Side-chain swaps in a minibinder against a polyketide cyclase/dehydrase

Target sequence: MPTESRHLTVSIERPADRVYAYVRDPAHLPEWAAGLAAGIRRERGEWVADSPMGRVLVRFVPVNEYGVLDHDVVLPDGTTTTNPVRVLADGADSEVVFTLRRQPGTTDEAFAADAEAITADLATLKRVLEAD

Starting binder, 86 residues: SGFFGFGVPASLLTKEEAIRQLKWILKLIKHYLKNMDSPKYKHKRDSYIRYLKSLKELYEKVGDDLDEDVKKQSEKYIEIYKKLMQ

Predicted structure:
Amino acid sequence: MPTESRHLTVSIERPADRVYAYVRDPAHLPEWAAGLAAGIRRERGEWVADSPMGRVLVRFVPVNEYGVLDHDVVLPDGTTTTNPVRVLADGADSEVVFTLRRQPGTTDEAFAADAEAITADLATLKRVLEAD
Amino acid sequence: SGFFGFGVPASLLTKEEAIRQLKWILKLIKHYLKNMDSPKYKHKRDSYIRYLKSLKELYEKVGDDLDEDVKKQSEKYIEIYKKLMQ
């Protein structure tokens, strides 16, 4: 059965290459991802953050020309969530698409709460980028 | 869900999970208040409001199970939230 998904979007009044360059650098995550406000750090070639679930790893796909910002979040027990993310050109502006996938066992209430949290983070990303 | 979606409703957490989440949110609130005047944090007021709301919900679930210093700190921030929502 296909995984249920929601595609959460934000329009950003900046060129796609500028949006991509900002988001691809994990050091920027604390600036717009509310759950990572306490920081992320580079340790032995990995990007590492502390969380209430323990020490998590964040792994982005290699730098590319196609606006792909897919990344894995890896929990201490090895459980891995993949978040597909795209930066799409819209003339001189951009659209960022975050694909939220329902994890096994997630209730409708929890899934909606995840969607609200990600939508809020995308709004912060817009504010950060448009303030430059 | 990823680390970006920290806003799991308190009703869906065990008591132990809720206490861990509450302590984490207290850390996030302290970090914001320490840094709120810096350029890095000027766009994060909405996140701060979200932290306060989550703290209040978690405190409603597990407040009686908290150490006294954690309880007092939580109540201080919840009072701030209540004033903001007036």

The site centres on two target loops, A33 to A38 and S51 to M53. Around them lie a short helix bearing P30 to W32, a longer helix from E109 to A131, and strand residues including D50, V56, H71, V73 and F98. The binder approaches with an N-terminal loop and two helices. All structures and binding effects here come from computation, and none has been measured.

In the starting model, the binder's loop sets F3 and F4 against target L36, and F6 against target A34. Binder helix 1 places W24 over target D50, S51 and P52. In binder helix 2, D46 and R50 form salt bridges with target R127 and D121, and Y51 hydrogen-bonds to the backbone of target A34. Every swap is made in the binder, and each trial is built on and compared with the best design so far.

Trial 1, F4L+K42R, leaves predicted affinity about level. Leucine keeps the loop's contact with target L36 and also reaches S51, M53 and V56, while arginine in helix 2 only grazes target A131, as lysine did. Both swaps conserve the character of the side chain, and the added contacts bring no clear gain. Neither is kept.

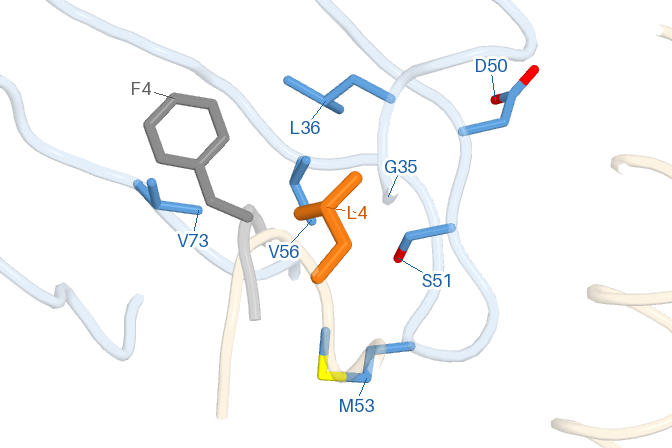
F4L near target L36, S51, M53 and V56, with the old binder overlaid on the new pose, the old side chain gray, the new one orange and target residues blue. Only one of the repeated predictions is pictured each time, with dashes for its possible hydrogen bonds; the discussion ignores those that don't recur across predictions.

Trial 2, D46Q+S47P, is predicted to make little difference to binding. Glutamine still lies against target R127 but cannot form the salt bridge, and proline, like the serine before it, just brushes target T124. Binder H31 loses its hold on target A37 and A38, while F4 and W24 pick up target G35. The bridge to R127 appears dispensable in this setting. The starting design stays.

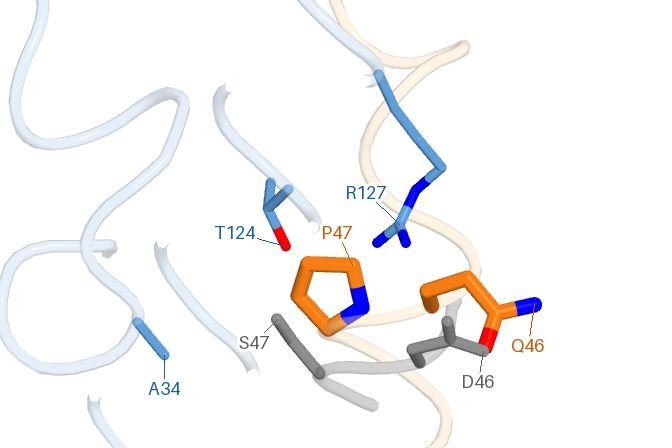
D46Q and S47P beside target A34, T124 and R127.

Trial 3, D46Y+R50I, is predicted to impair binding severely. The model finds no reliable placement for the binder, so there are no new contacts to read. Both helix 2 salt bridges, to target R127 and D121, become impossible. Since trial 2 tolerates losing the first, suspicion falls on R50I, though the bulk of tyrosine could also matter. The pair is dropped.

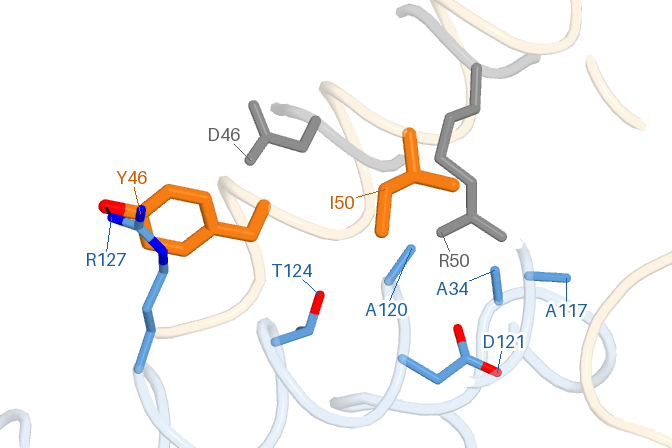
D46Y and R50I with target A120, D121, T124 and R127.

With H43D+R50I in trial 4, predicted affinity falls steeply, and the binding mode is again uncertain. Binder H43 normally rests against target R127 and V128. Aspartate might pair with that arginine, but any such benefit is not enough in a variant whose isoleucine at 50 offers no charge to target D121. Both swaps are discarded.

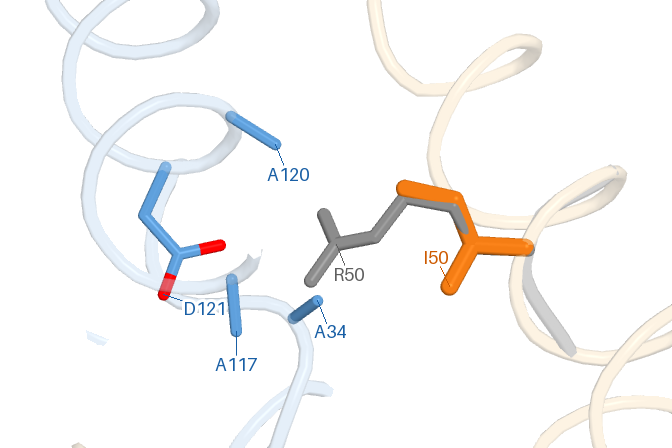
R50I near target A117, A120 and D121, with the variant overlaid on the earlier design's pose.

Trial 5, F3V+R50L, is predicted to destabilize the complex greatly. No dependable pose emerges. Valine shortens the loop side chain that lay on target L36, and leucine might cover target A120 but cannot pair with D121. Either could contribute, and neither is carried forward.

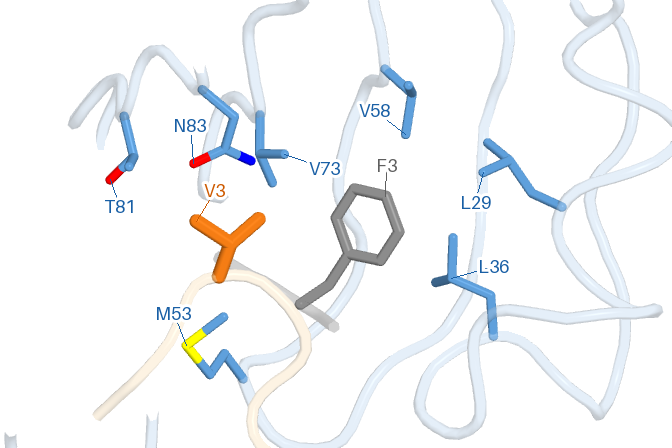
F3V among target L29, L36, M53, V58 and V73.

Trial 6 combines R20D+R50M, and predicted affinity drops sharply. The binder's position is unresolved. R20, in helix 1, had only a glancing contact with target P52. Methionine at 50 is long and flexible like arginine but neutral, which suggests that reach alone does not serve next to target D121. The starting design remains.

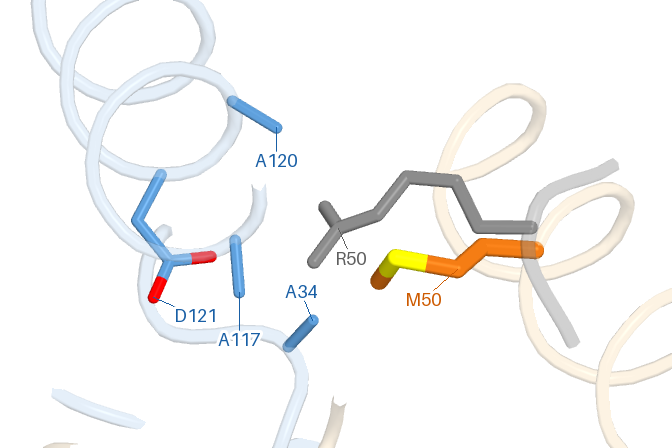
R50M beside target A117, A120 and D121.

In trial 7, L28E+R50D is predicted to impair binding heavily. The model cannot place the binder with confidence. Glutamate puts a charge in helix 1 where leucine skimmed the nonpolar target residues A34, A37 and A38, and aspartate at 50 would face the like charge of target D121. Both are plausible liabilities, and both are dropped.

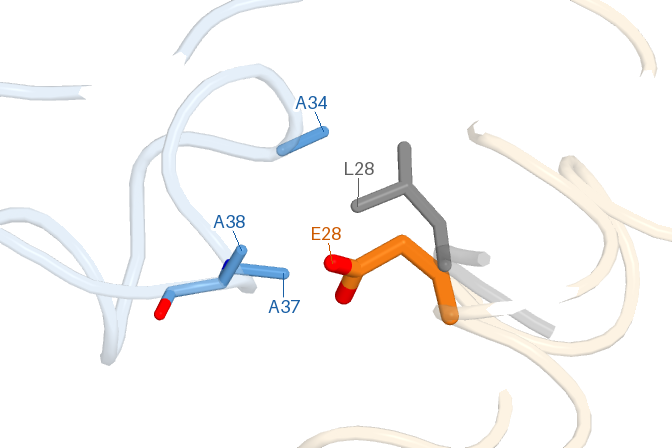
L28E near target A34, A37 and A38.

Trial 8, W24F+R50V, is predicted to destabilize the complex. The pose is too uncertain to show whether the smaller ring still covers target D50, S51 and P52. Valine, like the earlier replacements for binder R50, cannot bridge to target D121. This variant alone cannot apportion the loss, and it is set aside.

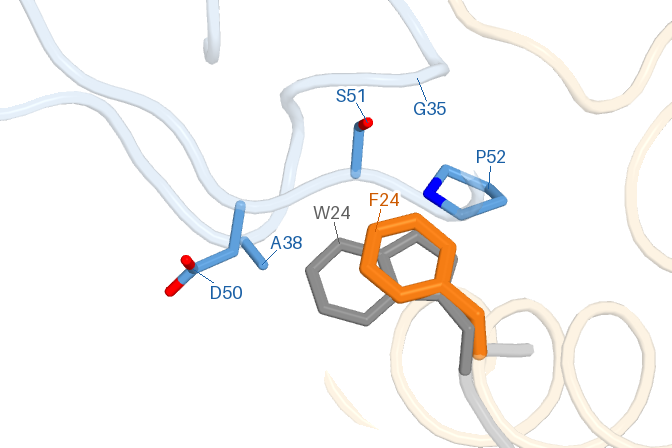
W24F beside target G35, A38, D50, S51 and P52.

Trial 9, G7D+W24F, is predicted to improve binding greatly. Phenylalanine covers target D50, S51 and P52 just as tryptophan did. In the loop, aspartate rests against target A117, where glycine only brushed A113, and binder F3 gains contact with target H71. Replacing a flexible glycine may help settle the loop, but the credit cannot be divided between the swaps. F24 is evidently acceptable, which points to R50V as the likelier problem in trial 8. This becomes the best design so far, with both swaps kept.

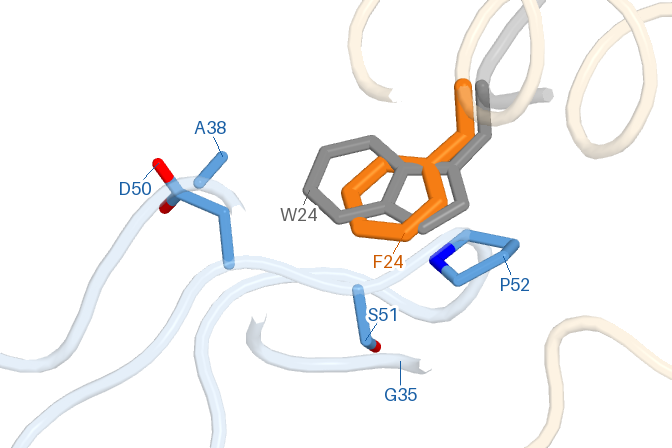
W24F with target G35, A38, D50, S51 and P52.

With F3Y+Y41G in trial 10, predicted affinity rises. By this stage binder F3 sits among target W32, H71, F98 and D121, yet the tyrosine replacing it is modelled only grazing D114. Binder Y41, in helix 2, originally hydrogen-bonded to the backbone of target A37 but now scarcely reaches it, and glycine makes no lasting contact. Binder P9 gains target E109 while H43 loses A131. These contacts do not explain the gain. Both swaps go into the best design so far.

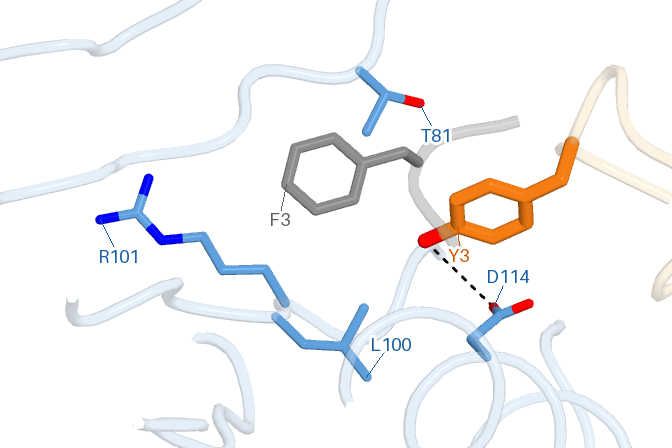
F3Y near target T81, L100, R101 and D114, with the old binder overlaid on the new pose.

Trial 11, F4M+K40Q, leaves the predicted stability of the complex essentially unchanged. Methionine keeps the contacts with target L36, V56 and V73 and adds G35. Glutamine, in helix 2, stays against target E31 without lysine's salt bridge. Together with trial 1, this suggests that position 4 accepts nonpolar side chains without a ring. Neither swap is kept.

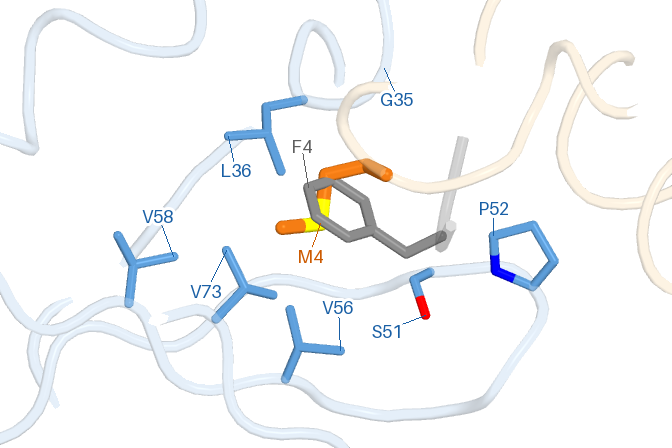
F4M among target G35, L36, V56 and V73.

Trial 12, F4Y+R50K, is predicted to impair binding strongly. Tyrosine keeps target L36 and V73, trades V56 for A33 and hydrogen-bonds to H71. Lysine retains the positive charge but loses both target A120 and the bridge to D121, and only skims A117. Binder Y3 hydrogen-bonds to D121 instead. Arginine's longer reach and broad charged tip may be needed, although a hydroxyl in the nonpolar patch around position 4 could also be costly. The pair is rejected.

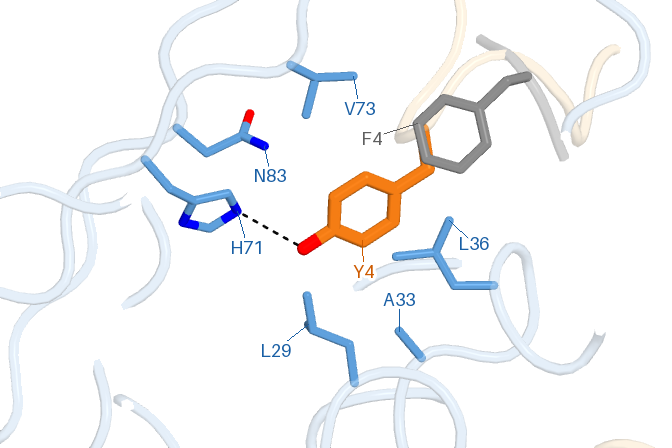
F4Y among target A33, L36, H71 and V73, with the old binder overlaid on the new pose.

For K27P+Y51L in trial 13, predicted affinity falls a long way. Binder K27 lay against target A38 and bridged to target D50. Proline does neither, and may distort helix 1. Leucine at 51 has no hydroxyl for the backbone of target A34 and loses that contact altogether. Binder H31 also loses its hydrogen bond to target A37, and new contacts to that loop from binder L28 and Y32 do not appear to compensate. Neither swap is carried forward.

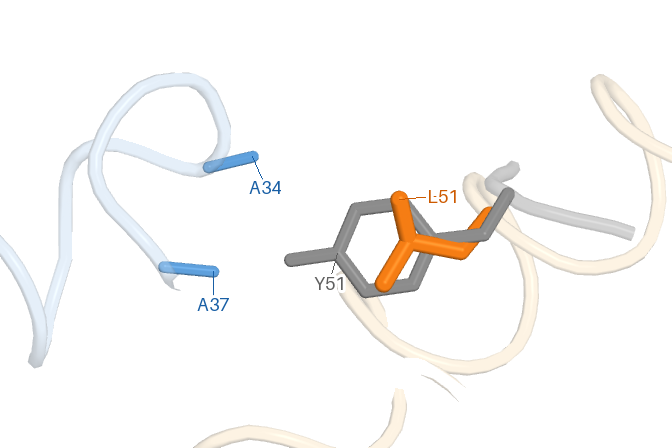
Y51L beside target A34 and A37.

Trial 14, F6M+K23E, is predicted to stabilize the complex. Methionine lies on target A34 and G35 as phenylalanine did, and its flexibility may suit these small residues. Position 23, in helix 1, has no persistent target contact with either charge, so any effect there is probably indirect. Binder Y3 now meets target W32 and D121, and L28 meets A37, while K27 loses its bridge to target D50 and H31 leaves A38. Neither swap is isolated, and both join the best design so far.

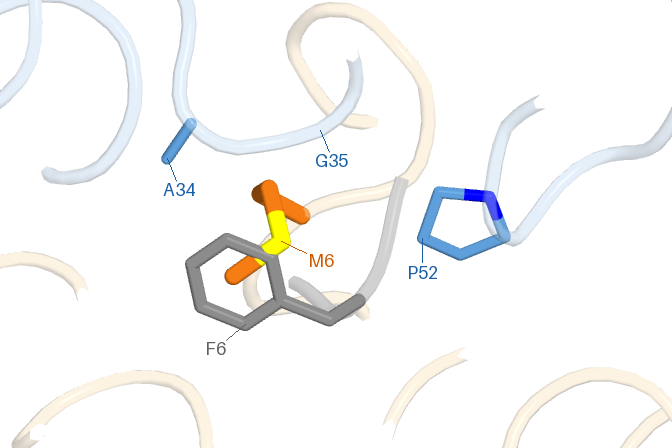
F6M with target A34, G35 and P52.

Trial 15, M6F+I25R, is predicted to destabilize the complex markedly. The restored phenylalanine only brushes target G35 and P52. Arginine in helix 1 largely gives up isoleucine's contact with P52, binder L28 loses that proline too, and F4 slips off target G35 and V56. Earlier designs accommodate F6, so a charge beside the nonpolar P52 ring is the likelier cause, though reverting position 6 may add to it. Both swaps are dropped.

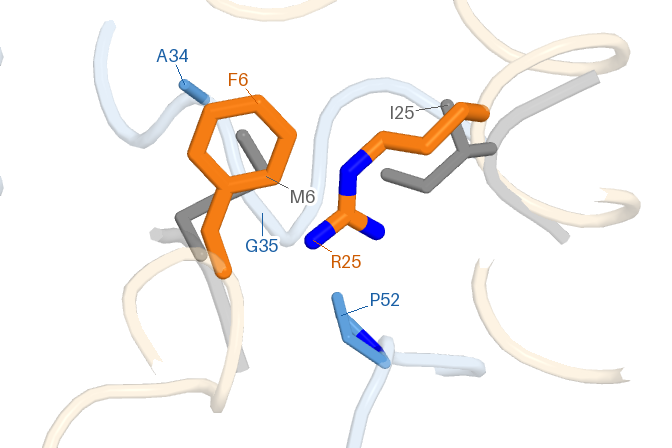
M6F and I25R near target A34, G35 and P52.

Trial 16, F4Y+Y51N, brings a large fall in predicted affinity. The model settles on no trustworthy pose. Binder F4 was nestled among target A33, G35, L36, V56, V58 and V73, a poor setting for an added hydroxyl, and asparagine is probably too short to reproduce Y51's hydrogen bond to target A34. Each position also changes in an earlier unfavorable pair, so the loss cannot be assigned to one. Neither swap is kept.

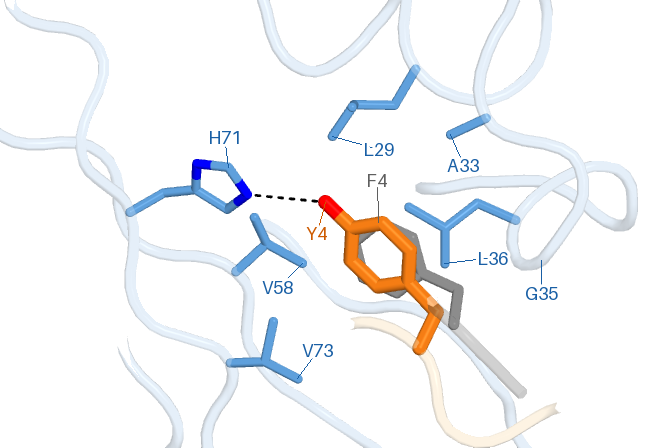
F4Y among target A33, G35, L36, V58, H71 and V73.

The best design overall comes from trial 14 and carries F3Y+F6M+G7D+K23E+W24F+Y41G. It is predicted to bind far better than the starting design, and its interface is modelled with confidence.

Final binder: SGYFGMDVPASLLTKEEAIRQLEFILKLIKHYLKNMDSPKGKHKRDSYIRYLKSLKELYEKVGDDLDEDVKKQSEKYIEIYKKLMQ

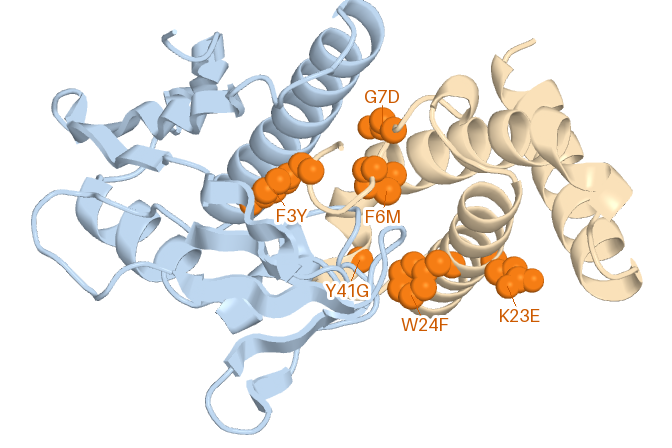
The whole final complex, with the target pale blue, the binder pale orange and the side chains that differ from the start shown as orange spheres.

The predictions favor a binder that grips the target's A33 to A38 loop and P52 while holding on to its long helix. The most consistent signal is arginine at binder position 50, lying over target A120 and paired with D121. Every variant without it fares worse, even with lysine, although each also carries a second swap. Tyrosine at 51 is favored for its hydrogen bond to the backbone of target A34.

In the binder's loop, the predictions favor a nonpolar side chain at 4, whether phenylalanine, leucine or methionine, against target L36 and V56. Position 3 suits an aromatic ring, and in the final model Y3 sits among target W32, F98, I118 and D121 and hydrogen-bonds to H71. Methionine at 6 over target A34 and G35, and aspartate at 7 against A117, each belong to a favorable pair. In helix 1, F24, I25 and L28 give target P52 a nonpolar cover, and H31 hydrogen-bonds to the backbone of target A37.

The salt bridges from binder K40 and D46 look more negotiable, and the final design does without a side chain at 41. The predictions argue against replacing R50 or Y51, adding a hydroxyl at 4, placing a charge at 25 or 28, or putting proline at 27, with the caution that each was tested only as half of a pair.